A loop methionine, flanked by a valine and a histidine, marks the site on small ribosomal subunit protein uS8 from Nitrosomonas eutropha against which this nanobody is modelled. Every structure and every effect on binding described here is predicted by computation, not measured.

Target sequence: MCMTDPIADMLTRIRNAQAAEKKEVKIPSSKLKKAILKILKDEGYIESYQEIVSDGKLSVDICLKYFNGGPVISSLTRISKPGLRRYSSRNNLPKVMHGLGIAIVSTSKGVMTERSARAGGVGGELLCIVA

Starting nanobody: QVQLVESGGGLVQPGGSLRLSCAASGFTFRHYHMNWVRQPPGKGLEWVSAITSYRGKTYYADSVEGRFTIIRDNDKKMVYLQMTSLKTEDTAVYYCARVQFVLYNGKLQLSAPEGQGTQVTVSS

Predicted structure:
């Protein structure tokens, strides 16, 4: 089955798992999803993720992060969608208040935070905002 | 039905102090970063301060840093804004809001306020 927006699907599954206070959520694997998950882990929004093989297909188990009885991720917003792509030059990358959230950008140099993209002198496709 | 009820505004002289309160209901308060935004007369919303859900880290706009303090109480589901050294430029309707982002006119902005707000007027 081909999903219309696999990134939006991943974000929705994470939101739903957090609302149900689950410790883990499993999603179909892809390079783009793993790149986003690496940023989420490095920025402290999830505990970990692990790619697994089940019945010859790749999945990712995401270990969700909670603090003080609530999820660490407060908000997940999909920005660029199939059919309505959103791009920004290096000079127009959105400012996300430091420590409140991050923007995740797909650039020619890879998937990274808006801060890293700005520091590296690149722009790209605005994938999502995490806070 | 999310409800955010702001209170504590009023008329103050420059240099004065006020403490704003925000009572939250209808959502899981401890899961959300919270902020204060304000709308000066005839102008759009401007961000004032934020406090995170899970460590209580605080953030302030340059214009209020050192003068305002944001506080949250997860048990009472309250957010406060302690304001000191008030200036005429601080005159605005103040709203508390959950931190949410929207894309507006190609720019990332905080989402619209959910409550009615409380008026702060700083005038001699």

Numbering is sequential along each chain and follows no antibody scheme. Initially, that methionine, target Met97, lies against binder Trp47 and Leu110. Binder His31 and His33 form backbone hydrogen bonds with target Ser74, while binder Phe101 rests on target Val96 and Ile129. Each variant is compared with the working design, the best sequence up to that point.

With H31S, predicted binding is reduced. Besides its backbone hydrogen bond, binder His31 packs against target Gly70 and Pro71, whereas the serine variant cannot be placed reliably. Serine may be too small to cover this loop.

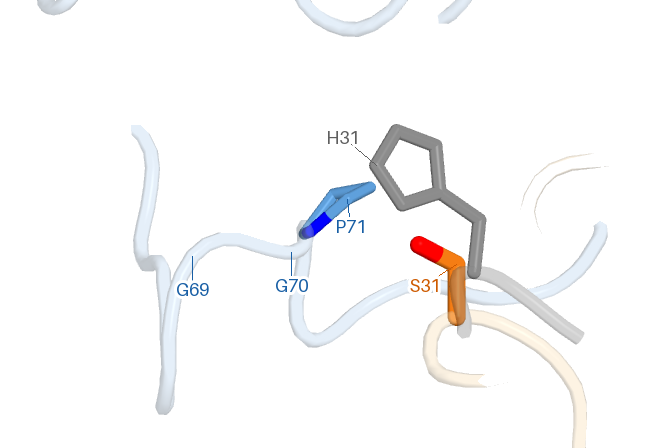
H31S beside target Gly69, Gly70 and Pro71, with the old side chain in gray, the new one in orange and target residues in blue. In every panel, a dashed line is a polar contact in that particular model; the discussion ignores those that don't recur across predictions.

H31L+L103I is expected to reduce affinity. It removes the histidine ring from target Gly70 and Pro71 and alters the branching of binder Leu103, which lies on target Arg86. No dependable bound structure emerges, and the two effects cannot be separated.

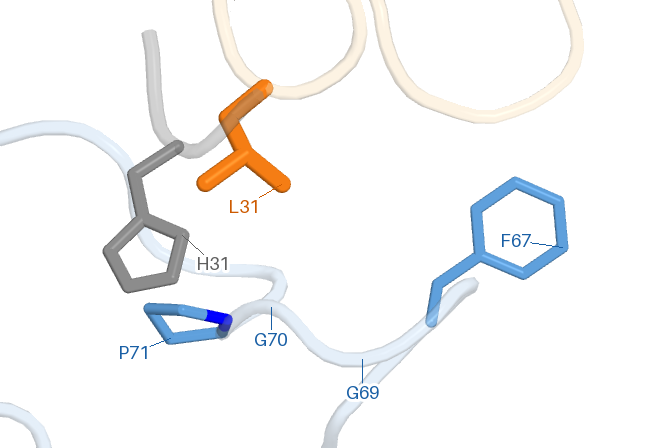
H31L near target Phe67, Gly70 and Pro71.

For H33S+Y54F, predicted binding is reduced. Binder His33 contacts target Ser74, Leu100 and Ala131, and binder Tyr54 meets target Phe67 and Val72. The variant's placement is uncertain, so the loss could reflect the missing histidine ring, the missing tyrosine hydroxyl or both.

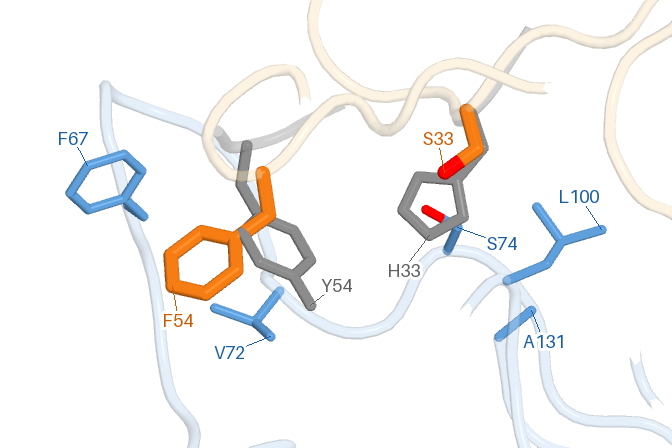
H33S+Y54F with target Phe67, Val72, Ser74, Leu100 and Ala131.

The pair H31Y+A50F reduces predicted binding. Larger side chains replace the histidine on target Gly70 and Pro71 and the alanine on target Leu100. Crowding is plausible, but the modelled complex is too uncertain to show it.

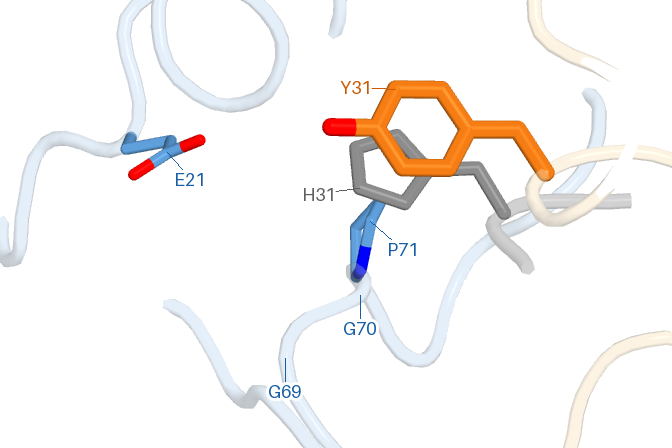
H31Y near target Glu21, Gly70 and Pro71.

Reduced affinity is expected for Y59W+L103A. Binder Tyr59, which lies along target His98, Gly99 and Leu100, becomes bulkier, while the leucine on target Arg86 is shortened. The new contacts cannot be established, and the starting sequence remains the working design.

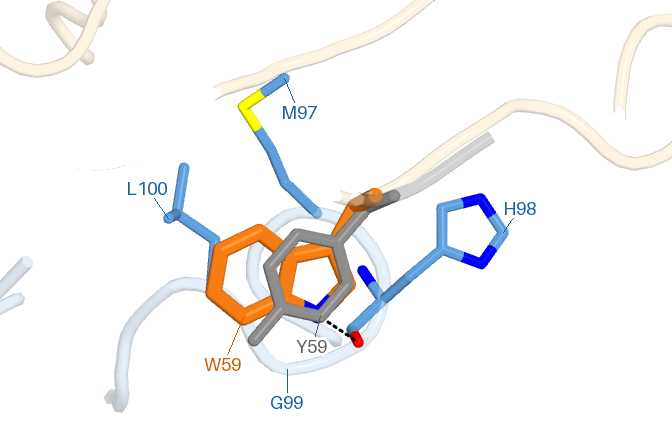
Y59W beside the target loop from Met97 to Leu100.

With L103Y, predicted binding is greatly improved. Leucine reaches only target Arg86, whereas tyrosine also packs against target Ile79 and Leu126. Its broad ring probably bridges the arginine and these nonpolar side chains. Elsewhere, binder Thr52 gains contact with target Leu100, and binder Val99 takes over from Leu110 at target Met97. This variant becomes the working design.

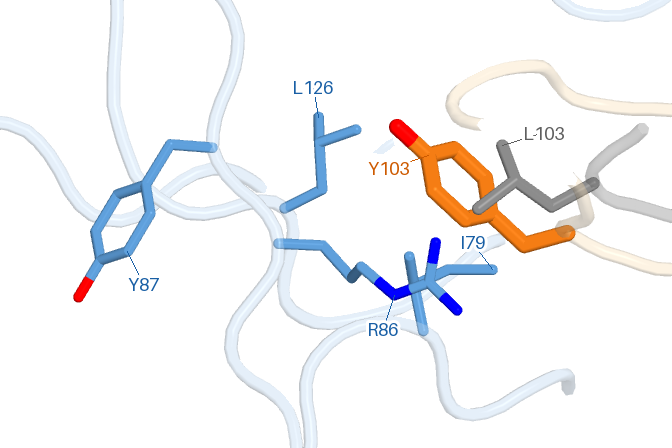
L103Y among target Ile79, Arg86, Tyr87 and Leu126.

F101L is expected to reduce affinity sharply. Binder Phe101 now spans target Thr77, Val96, Met97, Ile129 and Ala131. Leucine retains packing only with Val96 and Ile129, and a backbone hydrogen bond to target Thr77 apparently cannot offset the smaller coverage of this largely hydrophobic patch.

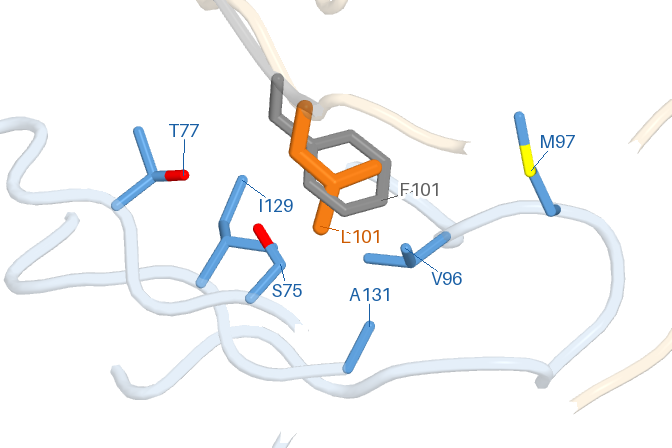
F101L among target Thr77, Val96, Met97, Ile129 and Ala131.

The replacement Y54R reduces predicted binding. Arginine keeps the contact with target Phe67 but exchanges target Val72 for Gly70. A long, charged side chain may be costly to hold against this rather nonpolar surface.

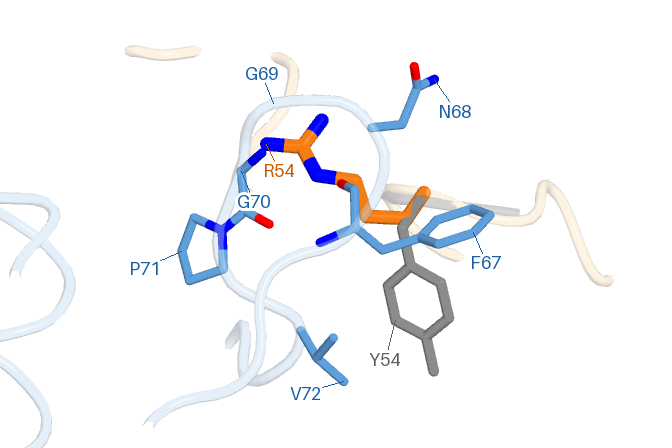
Y54R beside target Phe67, Gly70 and Val72.

Y54N+Y104E is expected to enhance affinity. Binder Asn54 stays on target Phe67, gives up Val72 and adds a backbone hydrogen bond to target Asn68, while binder Thr52 leaves target Leu100. Neither residue at binder position 104 has a persistent target contact. The new bond may help, although neither replacement is tested alone. Both enter the working design.

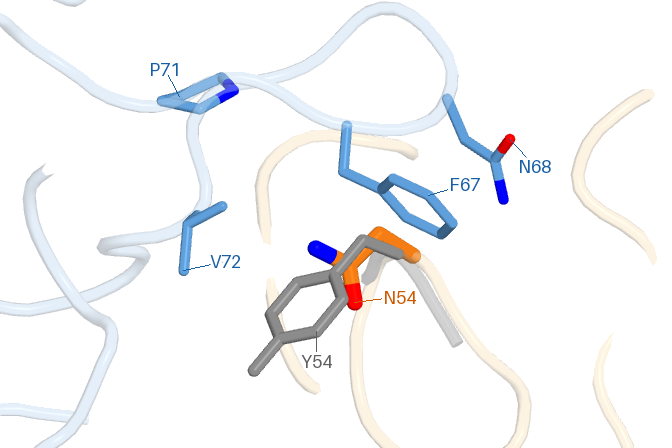
Y54N beside target Phe67, Asn68 and Val72.

Y32F leaves predicted binding essentially unchanged. Either ring only grazes target Ser74, suggesting that the hydroxyl contributes little. The working design keeps Tyr32.

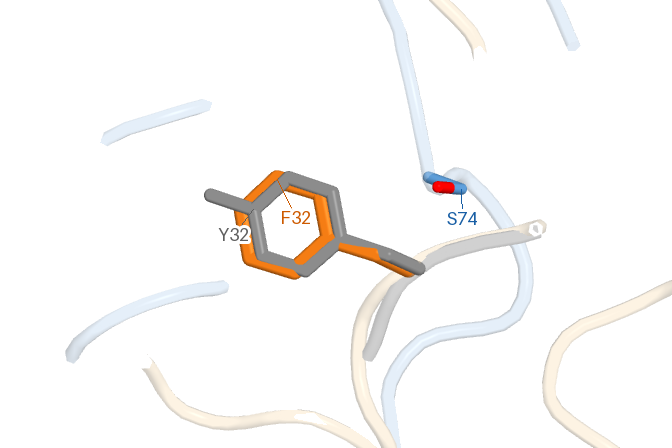
Y32F next to target Ser74.

For L110I, predicted affinity is about the same. The leucine's marginal contact with target Met97 disappears, and binder Asn35 settles against that methionine. Binder Tyr60 loses a backbone hydrogen bond to target His98, so gains and losses may cancel. The replacement is not retained.

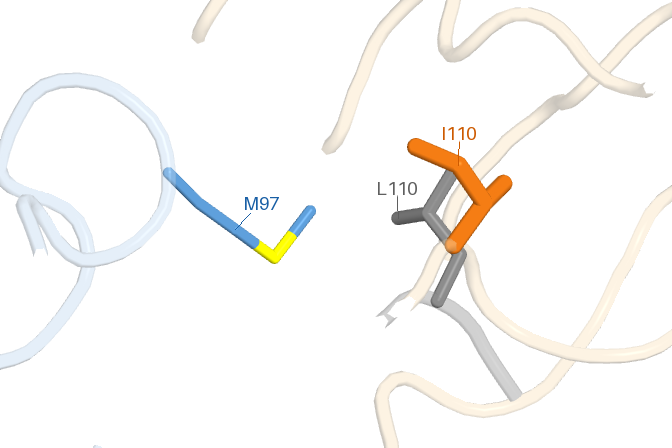
L110I near target Met97.

With R30S+N35M, predicted binding is reduced. Binder Arg30 hydrogen bonds to the backbone of target Gly69, which the shorter serine scarcely reaches. Binder position 35 only brushes target Met97 before and after. The lost bond is a plausible cause, though an effect of N35M cannot be excluded.

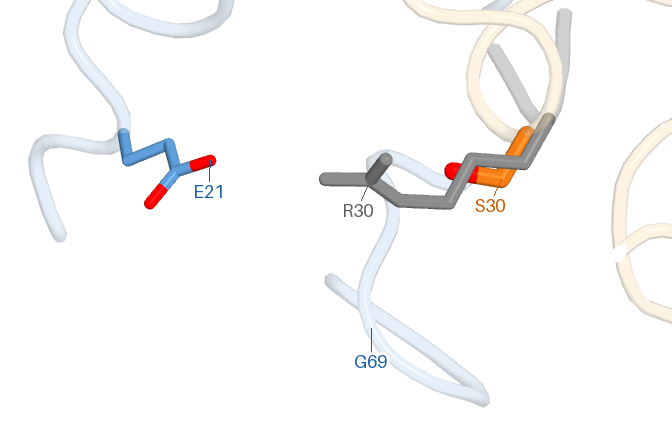
R30S near target Glu21 and Gly69.

Y32A+N35F greatly reduces predicted binding. Binder position 32 still skims target Ser74, but position 35 loses its faint contact with target Met97. Binder Trp47 and Tyr60 also lose their interactions with target His98, and binder Val99 leaves Met97. Together, the changes in size may distort the binder surface that holds this loop.

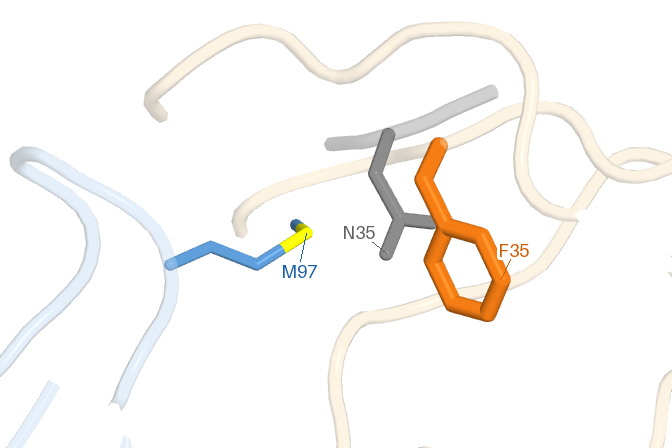
N35F near target Met97.

For H31Q+E104F, a large reduction in affinity is expected. Glutamine preserves the histidine's packing with target Pro71 and backbone hydrogen bond to Ser74, and binder position 104 still has no steady partner. Binder Ser53 gains a hydrogen bond to the target Pro71 backbone, and binder Val99 shifts from target Met97 to Leu100. These contacts do not explain so large a loss.

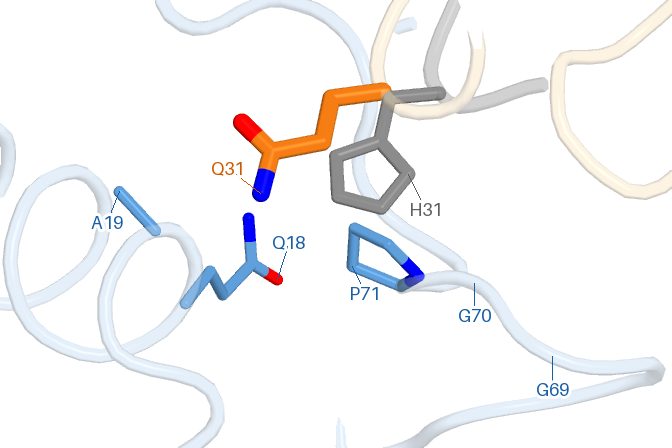
H31Q beside target Gly69, Gly70 and Pro71.

With L110P+A112P, predicted binding is improved. Neither proline holds a target contact, and the light touch of binder Leu110 on target Met97 is lost, while binder Phe101 regains packing with target Thr77. Because proline restricts the backbone, the pair may act indirectly by stiffening the long binding loop. Both replacements are carried forward.

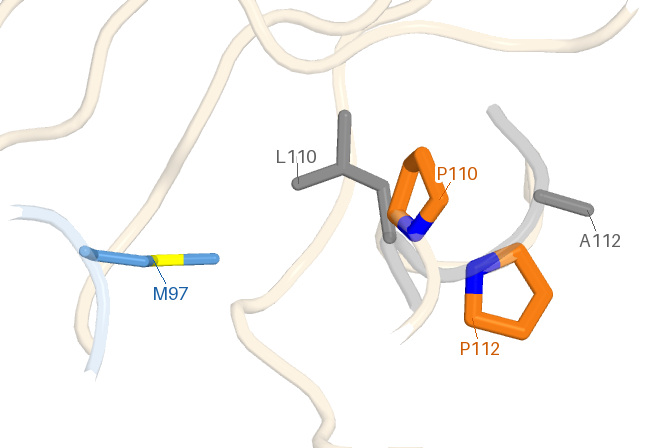
L110P+A112P with target Met97.

T52V+Y103N is expected to reduce affinity greatly. In the working design, binder Thr52 again meets target Leu100, and binder Tyr103 covers target Ile79, Arg86 and Leu126. The variant has no reliable bound arrangement. A small polar asparagine would probably cover that patch poorly, but the share due to T52V is unknown.

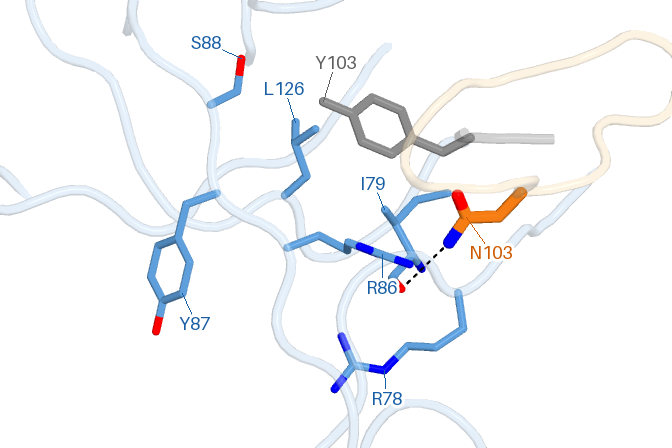
Y103N among target Ile79, Arg86 and Leu126.

After Y32M, predicted binding is effectively unchanged. Methionine, like tyrosine, makes only glancing contact with target Ser74, and binder Leu108 loses its packing with target Pro94 at no evident cost. The replacement is not adopted.

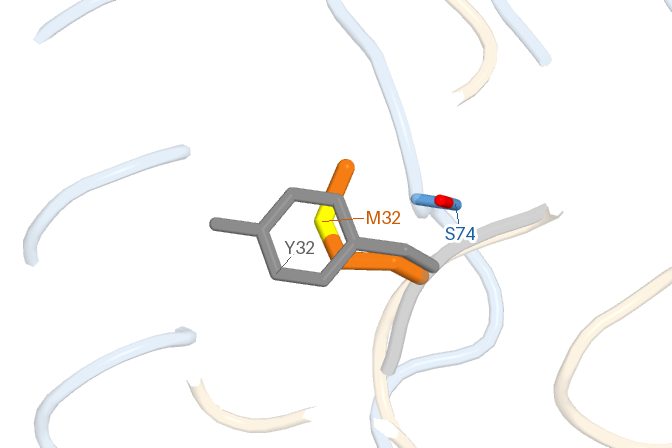
Y32M next to target Ser74.

The best design overall carries Y54N+L103Y+Y104E+L110P+A112P. Its predicted binding is greatly improved over the start, and its interface is modelled with confidence.

Final nanobody: QVQLVESGGGLVQPGGSLRLSCAASGFTFRHYHMNWVRQPPGKGLEWVSAITSNRGKTYYADSVEGRFTIIRDNDKKMVYLQMTSLKTEDTAVYYCARVQFVYENGKLQPSPPEGQGTQVTVSS

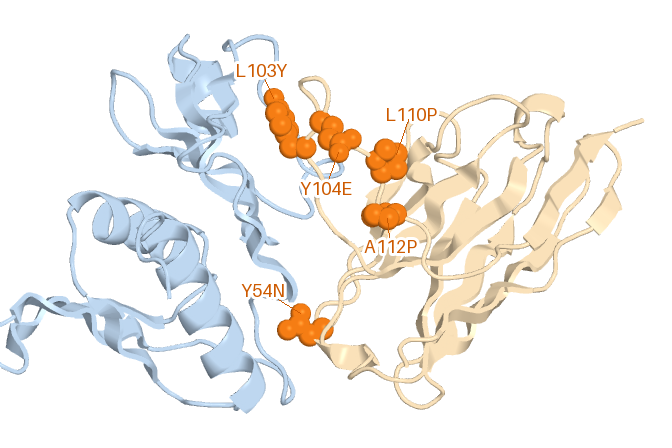
The final complex, with the target in pale blue, the binder in pale orange and side chains that differ from the start as orange spheres.

The predictions favor, above all, aromatic side chains at binder positions 101 and 103: phenylalanine over target Val96, Met97 and Ile129, and tyrosine across target Ile79, Arg86 and Leu126. Single replacements show leucine to be far poorer in predicted binding at either position. Binder Trp47, Thr52, Tyr59, Tyr60, Val99 and Leu108 hold the target loop from Pro94 to Leu100, mostly through aromatic and aliphatic packing. Binder His31 and His33 supply ring packing and backbone hydrogen bonds around target Ser74, and the long binder Arg30 reaches the backbone of target Gly69.

On the evidence of paired replacements only, the predictions also favor a compact, polar asparagine at binder position 54 together with glutamate at 104, and prolines at 110 and 112. Binder position 32 tolerates phenylalanine or methionine without gain. The predictions disfavor serine at binder position 31 and arginine at 54. Every paired variant that replaces binder Arg30, His31 or His33, enlarges Asn35, Ala50 or Tyr59, or puts a nonaromatic residue at 103 also reduces predicted binding, so these changes are best avoided, although their separate effects remain unresolved.